The starting design is an antibody Fv directed at a DUF4358 domain-containing protein from Paenibacillus. All structures and binding effects described here are inferred by computation rather than observed.

Target: MYDLGTEQVEDFLVYTASSNVRADEIVVIKVKDESQIDSVKASIARRIDAQAVKFKDYRPDEYALLEKHVLKVKSHYVLFAVSADAEQIEKAFDEALK

Starting design: VH: QVQLVQSGAEVKKPGASVKVSCKASGYTFTYGAISWVRQAPGQGLEWMGVIFPDGDTSYAQKLQGRVTMTTDTSTSTAYMELRSLRSDDTAVYYCARYIEDKGLVWGQGTTVTVSS VL: DIQMTQSPSSLSASVGDRVTITCRASEDIRKAVSWYQQKPGKAPKLLIYAASSLQTGVPSRFSGSGSGTDFTLTISSLQPEDFATYYCQQKYGSDTFGQGTKLEIK

Predicted complex (target, then binder):
Amino acid sequence: MYDLGTEQVEDFLVYTASSNVRADEIVVIKVKDESQIDSVKASIARRIDAQAVKFKDYRPDEYALLEKHVLKVKSHYVLFAVSADAEQIEKAFDEALK
Amino acid sequence: QVQLVQSGAEVKKPGASVKVSCKASGYTFTYGAISWVRQAPGQGLEWMGVIFPDGDTSYAQKLQGRVTMTTDTSTSTAYMELRSLRSDDTAVYYCARYIEDKGLVWGQGTTVTVSS
Amino acid sequence: DIQMTQSPSSLSASVGDRVTITCRASEDIRKAVSWYQQKPGKAPKLLIYAASSLQTGVPSRFSGSGSGTDFTLTISSLQPEDFATYYCQQKYGSDTFGQGTKLEIK
């Protein structure tokens, strides 16, 4: 799914839907060094592209969720969220890192 | 002008397998999910599964273990294989996919009859 | 798998009538419902996707509504060509169909 090694990532949480026919996904990645953030964002961009090809002509409302994704960087953390609740997830991420 | 053309009708005995093909006609095979749906005589529609452009699949729980969906991009053809056939697998089998500017396009259907 | 229960199973109506068909999902599926029309001997035709979005080329007398578990297909003024069987389909999980509603001429 993501091609990130232990040299780049200190910790992570991944939630995906139980089925490969839904786009729901919440990822929080803590990088070891802020210089690794661009590599993490590139991996997320490849994930987005793969999911877009999958859903665009199959499930328009899953594709719409994917297009409304949240991608946010704060300190050593990267949040990627595809969800009907992406805005609430973003707010929770911001609050947790105050 | 864009069509999904399916293989011809098949008669099978219980325990056999059937492999139905679905070929895109009138354009180069493009990347998109291909769904398979069947309909027994006088019955409603039953979703069988979907195959995605990367080869990943999702199958109806009822058919897990008996169905395999594949594609061959060199021939622009999708395949659905159903194994260990039973009499209640008698149905018309359809492939369907979304095609830009035409919407959801269905194959003409393939009648599979399973009888002793 | 998520069950979709359609109601009614069959319906008699006259040209010009307003018709509603309902579909209930066994769990919250947001707006992930499609509606199809099928005439005998033919493949189904997509009418509505994402609960309320009209497929290109479908007459505006067809409309869909609902979210969560309860969904409705409405035909505002029946035409002779609308007598067919209608199916809902959930596209949240494994794409299951309702059992169908046969719409017949009165």
């Amino acid at each position: 799914m993501y091609d990130l090694g232990t040299e780049q990532v200190e910790d992570f949480l991944v939630y995906t839907a139980s089925s490969n026919v839904r786009a729901d996904e919440i990822v929080v990645i803590k990088v070891k060094d802020e210089s690794q953030i661009d590599s993490v964002k590139a991996s997320i961009a490849r994930r987005i592209d793969a999911q877009a090809v999958k859903f665009k002509d199959y499930r328009p409302d899953e594709y719409a969720l994917l297009e409304k994704h949240v991608l946010k960087v704060k300190s050593h953390y990267v949040l990627f969220a595809v969800s009907a609740d992406a805005e609430q997830i973003e707010k929770a991420f911001d609050e947790a890192l105050k | 002008q864009v069509q999904l053309v399916q293989s011809g009708a098949e008669v099978k005995k219980p325990g056999a397998s059937v492999k139905v093909s679905c070929k895109a006609s009138g354009y180069t095979f493009t990347y998109g999910a291909i769904s398979w749906v069947r309909q027994a005589p006088g019955q409603g529609l039953e979703w069988m599964g979907v195959i995605f452009p990367d080869g990943d699949t999702s199958y109806a729980q009822k058919l897990q273990g008996r169905v395999t969906m594949t594609t061959d991009t060199s021939t622009s053809t999708a395949y659905m294989e159903l194994r260990s056939l039973r009499s209640d697998d008698t149905a018309v089998y359809y492939c369907a996919r979304y095609i830009e500017d035409k919407g959801l396009v269905w194959g003409q259907g393939t009648t599979v009859t399973v009888s002793s | 798998d998520i069950q979709m229960t359609q109601s009614p199973s069959s319906l008699s109506a006259s040209v010009g009538d307003r018709v509603t068909i309902t579909c209930r999902a066994s769990e919250d599926i947001r707006k992930a419902v499609s509606w199809y029309q099928q005439k005998p001997g033919k493949a189904p035709k997509l009418l509505i996707y994402a609960a309320s979005s009209l497929q290109t080329g479908v007459p505006s007398r067809f409309s869909g509504s609902g979210s969560g578990t309860d969904f409705t297909l409405t035909i505002s003024s029946l035409q002779p060509e609308d007598f067919a069987t209608y199916y809902c389909q959930q596209k949240y999980g494994s794409d299951t169909f309702g059992q169908g509603t046969k719409l017949e001429i009165k």

Numbering runs sequentially along each chain, without an antibody scheme. Heavy-chain Ala33, Val50 and Phe52 gather around target Tyr58, while heavy-chain Asp56 and the Thr57 backbone hydrogen-bond to target Asn20. Target Arg59 meets the backbone of light-chain residues 91 to 93 and forms a salt bridge with light-chain Asp95. This design serves as the first lead.

Light-chain Ser94→Met is expected to leave the complex about as stable as before. Serine only grazes target Arg59, whereas the longer methionine rests against target Val21. That hydrophobic contact brings no evident gain, and the substitution is not kept.

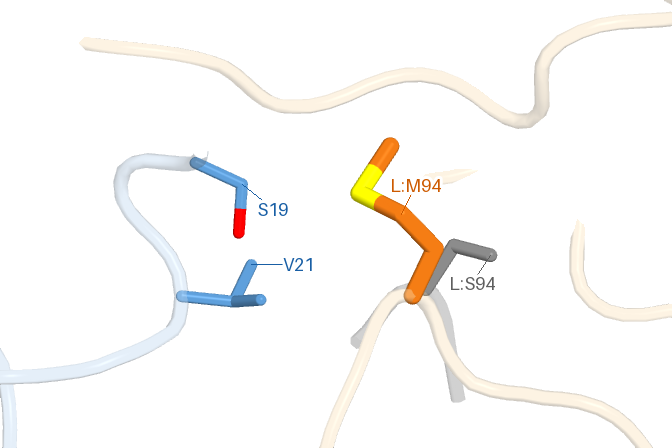
Light-chain Ser94→Met near target Ser19 and Val21, with the old side chain gray, the new one orange and target residues blue, as in all close-ups. Throughout, dashed lines are the polar contacts of just the one model drawn; the text goes by what most predictions agree on, which may be fewer bonds.

For heavy-chain Phe52→Tyr with light-chain Arg30→Tyr, the call is that predicted binding falls sharply. Phe52 lies against target Val21, Lys54 and Tyr58, and Arg30 pairs with target Asp24 while sitting near target Arg22. The variant cannot be placed reliably, so its contacts are unknown. A hydroxyl crowding the Phe52 site or the loss of the salt bridge could be responsible. The lead stands.

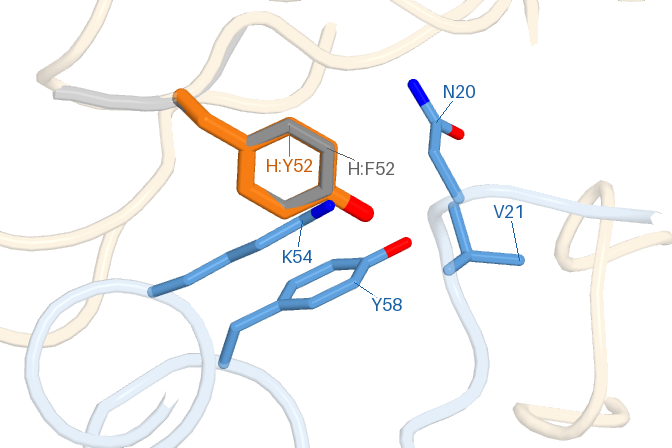
Heavy-chain Phe52→Tyr, laid onto the earlier design's pose, with target Asn20, Val21, Lys54 and Tyr58.

With heavy-chain Asp54→Gln and light-chain Ser94→Arg in place, the binder is predicted to bind better. Asp54 has no lasting contact, but the longer, neutral glutamine reaches target Ala50. Arg94 merely brushes target Ser19 and Val21, and heavy-chain Glu100 comes near the like-charged target Asp57. Glutamine's packing is the most visible benefit, though neither substitution is tested alone. Both enter the current lead.

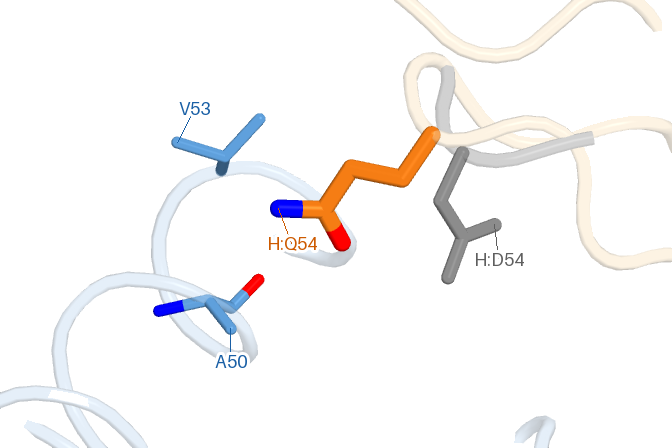
Heavy-chain Asp54→Gln with target Ala50 and Val53.

In this binder, heavy-chain Asp56→Glu with light-chain Ala50→Arg boosts predicted binding. In the current lead, Asp56 forms a salt bridge with target Lys54. Glutamate, one carbon longer, keeps it while also packing against and hydrogen-bonding to target Asn20. Where light-chain alanine scarcely reaches target Asp61, arginine lies against it and pairs with its charge. Heavy-chain Ser58 gains a hydrogen bond to target Asn20, and the like-charge approach of heavy-chain Glu100 disappears. Either substitution could contribute, and both are carried forward.

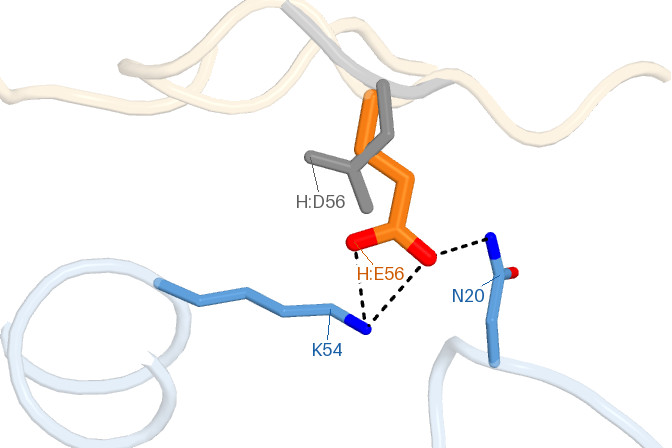
Heavy-chain Asp56→Glu with target Asn20 and Lys54.

Light-chain Lys91→Gln with light-chain Asp95→Tyr amounts to a large predicted setback. Gln91 keeps the backbone hydrogen bond to target Arg59 and removes a nearby positive charge. Tyr95 trades the salt bridge with that arginine for packing against it and target Tyr58, and light-chain Gly93 loses its backbone bond. New contacts from heavy-chain Arg97 and Tyr98 do not compensate. This suggests that target Arg59 needs its polar partners more than added bulk. Neither substitution is kept.

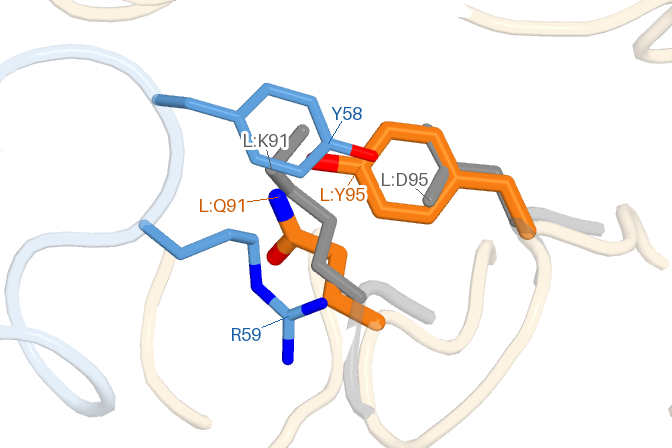
Light-chain Asp95→Tyr and Lys91→Gln with target Tyr58 and Arg59.

Heavy-chain Glu56→Ala with light-chain Arg50→Met is expected to weaken the complex. Alanine gives up the salt bridge to target Lys54 and the hydrogen bond to target Asn20, which also loses its bond from heavy-chain Ser58. Methionine covers target Pro60 and Asp61 but cannot answer the aspartate's charge. Packing appears a poor exchange for these polar contacts, although the cost cannot be divided between the sites. The current lead is retained.

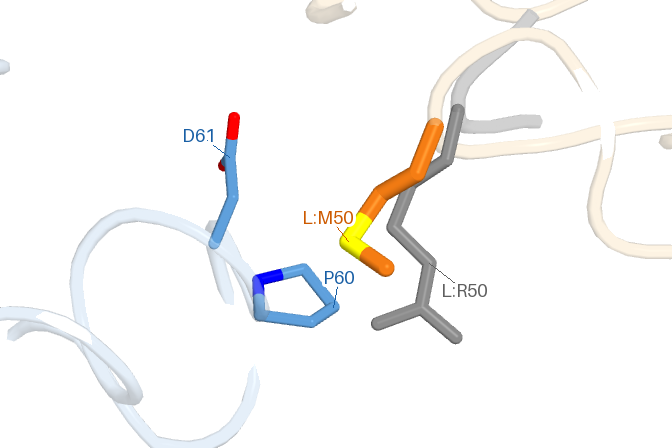
Light-chain Arg50→Met with target Pro60 and Asp61.

The call on light-chain Arg50→Phe with light-chain Tyr92→Ser is that computed binding goes down. Phenylalanine also lies over target Pro60 and Asp61 without a salt bridge. Ser92 preserves the hydrogen bonds to target Arg22 and Arg59 but loses the ring's packing on Arg22. Either loss may matter, and the variant is set aside.

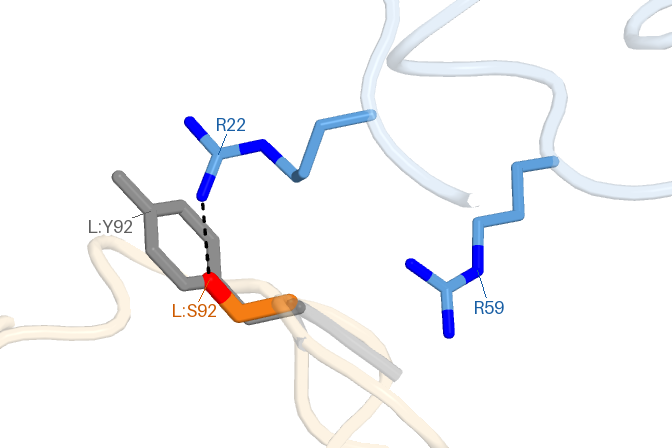
Light-chain Tyr92→Ser with target Arg22 and Arg59.

With heavy-chain Lys102→His, the model has the binder holding the target better. The flexible lysine makes no consistent contact, whereas histidine settles against target Pro60, and heavy-chain Tyr98 gains packing on target Tyr58. A flat ring is a good partner for proline, which probably explains part of the gain. This substitution is made alone, so it earns the credit, and it joins the current lead.

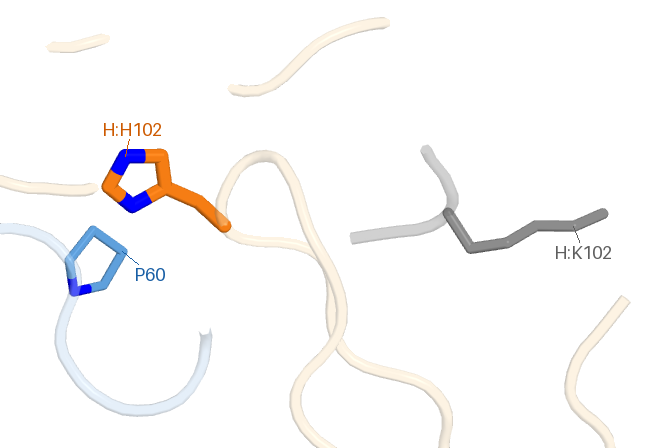
Heavy-chain Lys102→His with target Pro60, the old binder laid onto the new pose.

Heavy-chain Thr57→Ile does not appreciably alter predicted binding. Both residues hydrogen-bond to target Asn20 through the backbone, so replacing the hydroxyl with hydrocarbon leaves the contact intact. Threonine stays.

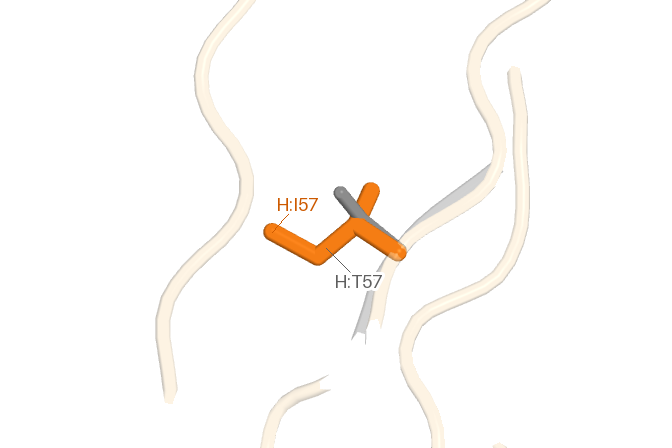
Heavy-chain Thr57→Ile, with no target residue close enough to draw.

Light-chain Arg50→His comes out as a neutral change in the prediction. Histidine still packs against target Asp61 and replaces the salt bridge with a hydrogen bond. Taken with the methionine and phenylalanine variants, this suggests the aspartate needs a polar partner, though not necessarily a full charge. Arginine remains in the current lead.

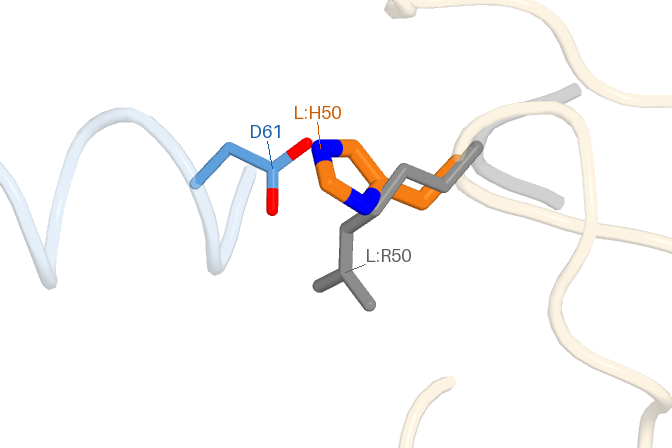
Light-chain Arg50→His with target Asp61.

Heavy-chain Phe52→Met with heavy-chain Ile99→Tyr is expected to loosen the complex. Methionine touches target Lys54 and Tyr58 as phenylalanine does, and position 99 only skims target Asp57 with either side chain. Heavy-chain Tyr98 loses its packing on that aspartate. A flexible chain may fit less well than a ring at position 52, but the contacts do not settle the cause. Both substitutions are dropped.

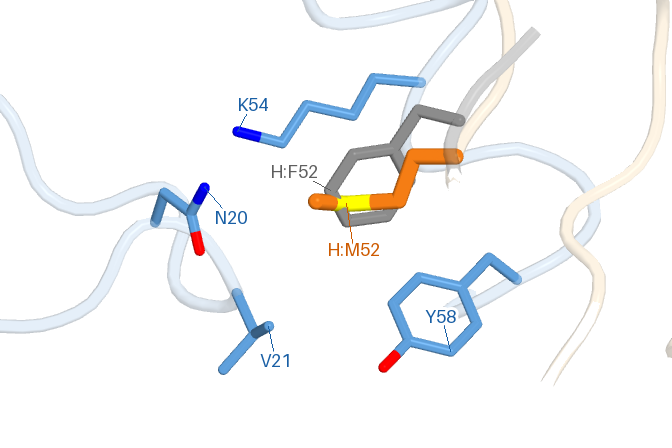
Heavy-chain Phe52→Met with target Asn20, Val21, Lys54 and Tyr58.

For light-chain Lys91→Arg, predicted binding is essentially flat. Arginine keeps the backbone bond to target Arg59, packs against it and adds a hydrogen bond to the backbone of target Tyr58. It also brings like charges together, and heavy-chain Tyr98 slips off target Asp57. The gains and losses may cancel, and lysine stays.

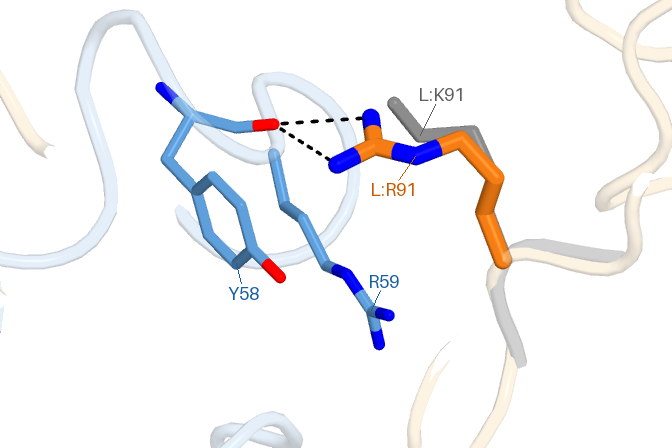
Light-chain Lys91→Arg with target Tyr58 and Arg59.

With heavy-chain Thr57→Ser and light-chain Lys91→Glu, the binder is modelled as binding worse. Both positions keep their backbone hydrogen bonds, but glutamate forms no salt bridge with target Arg59. Packing is lost elsewhere, between heavy-chain Tyr98 and target Tyr58, heavy-chain His102 and target Pro60, and light-chain Arg50 and target Asp61. Since position 57 tolerates isoleucine, the charge reversal is the likelier cause, perhaps by unsettling neighboring loops. The current lead is unchanged.

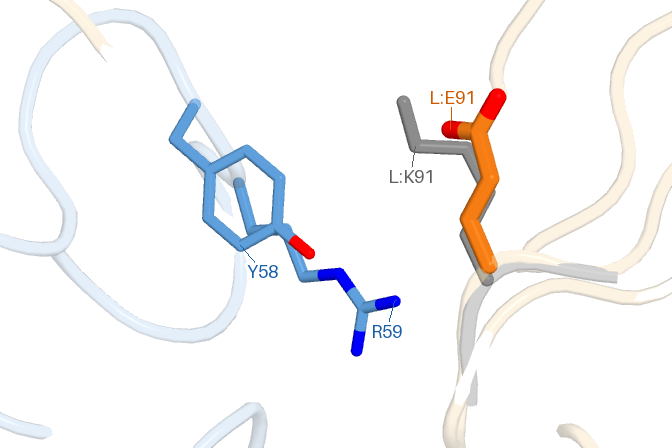
Light-chain Lys91→Glu with target Tyr58 and Arg59.

Light-chain Arg30→Glu with light-chain Tyr92→Arg makes little difference to predicted binding. Glu30 removes a positive charge near target Arg22 but finds no stable partner. Arg92 preserves the packing on target Arg22 and the backbone bond to target Arg59, while placing a new positive charge beside Arg22. The repulsion seems simply to move, and neither substitution is adopted.

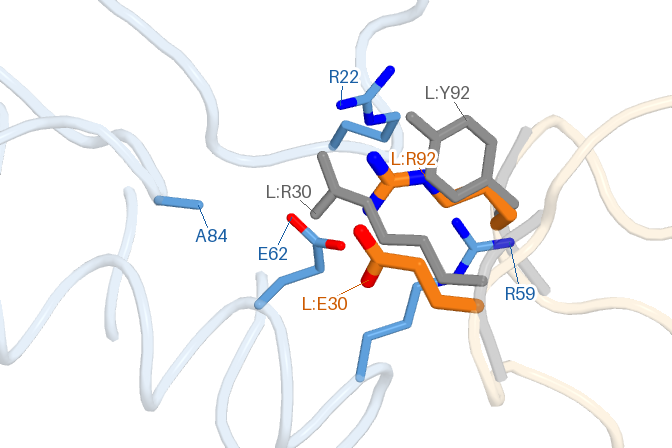
Light-chain Tyr92→Arg and Arg30→Glu with target Arg22, Arg59, Glu62 and Ala84.

Light-chain Tyr92→His is, in sum, computationally neutral. Histidine hydrogen-bonds to target Arg22 where tyrosine packs against it, and the backbone bond to target Arg59 persists. Either way of engaging Arg22 appears adequate here. Tyrosine is kept.

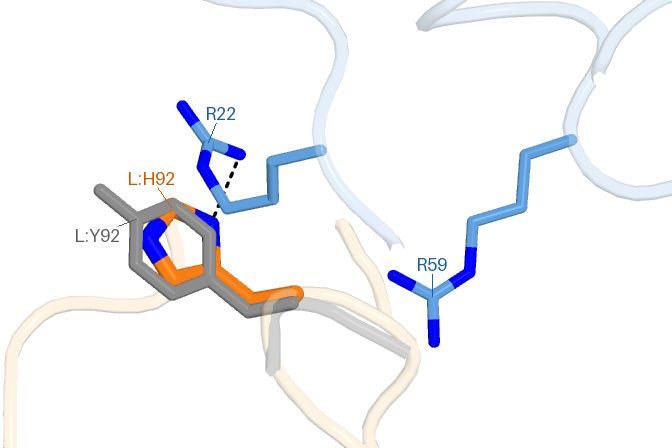
Light-chain Tyr92→His with target Arg22 and Arg59.

Heavy-chain Glu56→Asp with heavy-chain Ser58→Phe is expected to weaken the complex greatly. Aspartate retains the salt bridge to target Lys54 but loses glutamate's packing and its hydrogen bond to target Asn20. Phenylalanine spreads across target Ser19, Asn20 and Val21 at the cost of serine's hydrogen bond. Target Asn20 thus loses polar partners while gaining a bulky neighbor, a plausible reason for the drop. A new bond from light-chain Asp95 to target Tyr58 is no rescue, and the current lead holds.

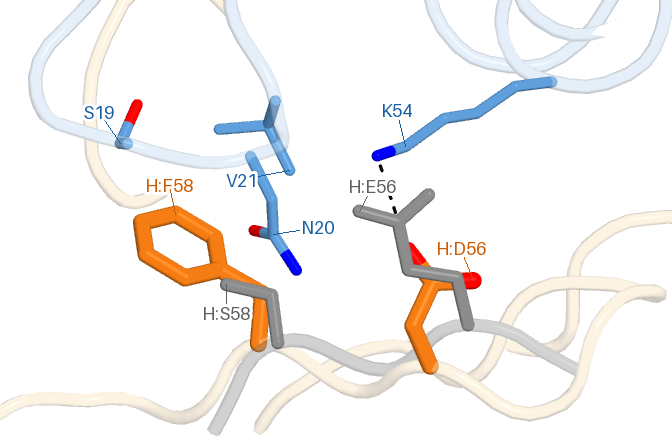
Heavy-chain Ser58→Phe and Glu56→Asp with target Ser19, Asn20, Val21 and Lys54.

For heavy-chain Phe52→Ile with heavy-chain Tyr98→Asp, computed binding is far lower. Isoleucine touches target Lys54 but no longer target Tyr58. Asp98 still meets that tyrosine but leaves target Asp57, whose charge it now shares. Heavy-chain Pro53, Glu56 and His102 also lose packing, although heavy-chain Glu100 reaches target Pro60. Removing both rings probably undermines the fit around target Tyr58. The variant is discarded.

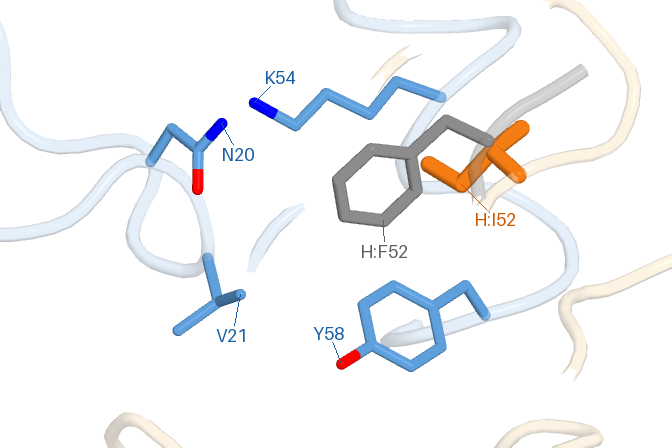
Heavy-chain Phe52→Ile with target Asn20, Val21, Lys54 and Tyr58.

With heavy-chain Thr57→Gln, the binder is predicted to bind about the same. The backbone hydrogen bond to target Asn20 survives and the longer side chain adds no contact, so threonine remains.

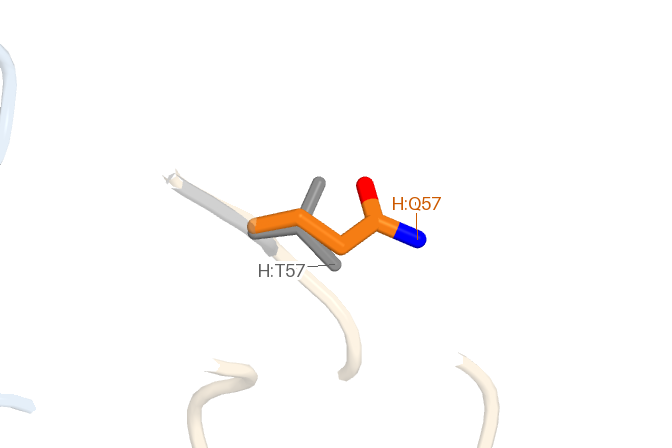
Heavy-chain Thr57→Gln, with no target residue near enough to show.

The best design overall carries heavy-chain Asp54→Gln, Asp56→Glu and Lys102→His with light-chain Ala50→Arg and Ser94→Arg. It is predicted to bind far better than the start, with a confidently modelled interface.

Final design: VH: QVQLVQSGAEVKKPGASVKVSCKASGYTFTYGAISWVRQAPGQGLEWMGVIFPQGETSYAQKLQGRVTMTTDTSTSTAYMELRSLRSDDTAVYYCARYIEDHGLVWGQGTTVTVSS VL: DIQMTQSPSSLSASVGDRVTITCRASEDIRKAVSWYQQKPGKAPKLLIYRASSLQTGVPSRFSGSGSGTDFTLTISSLQPEDFATYYCQQKYGRDTFGQGTKLEIK

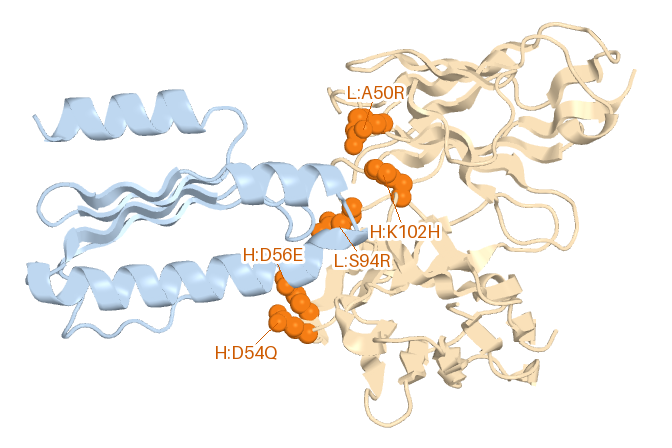
The whole final complex, with the target pale blue, the binder pale orange and side chains that differ from the start as orange spheres.

The predictions favor close packing along the target's helical face, with polar partners around it. Target Tyr58 is held by heavy-chain Ala33, Val50, Phe52 and Tyr98, and the two rings are worth keeping, although they are only replaced in paired substitutions. Target Pro60 suits histidine at heavy-chain 102, and target Val53 supports heavy-chain Pro53 and Gln54 in the final model. Heavy-chain 56 is best served by glutamate, long enough to engage both target Lys54 and Asn20, with a small hydrogen-bonding serine at heavy-chain 58. Target Asp61 suits arginine or histidine at light-chain 50. Target Arg59 is best met by light-chain Asp95 and the backbone of light-chain 91 to 93, with lysine or arginine at 91.

Heavy-chain 57 and light-chain 92 allow some latitude, plausibly because their backbones do much of the work. The predictions argue against swapping the polar partners of target Asn20, Arg59 and Asp61 for hydrophobic bulk, stripping the rings around target Tyr58, or putting an acid at light-chain 91 just because an arginine is nearby.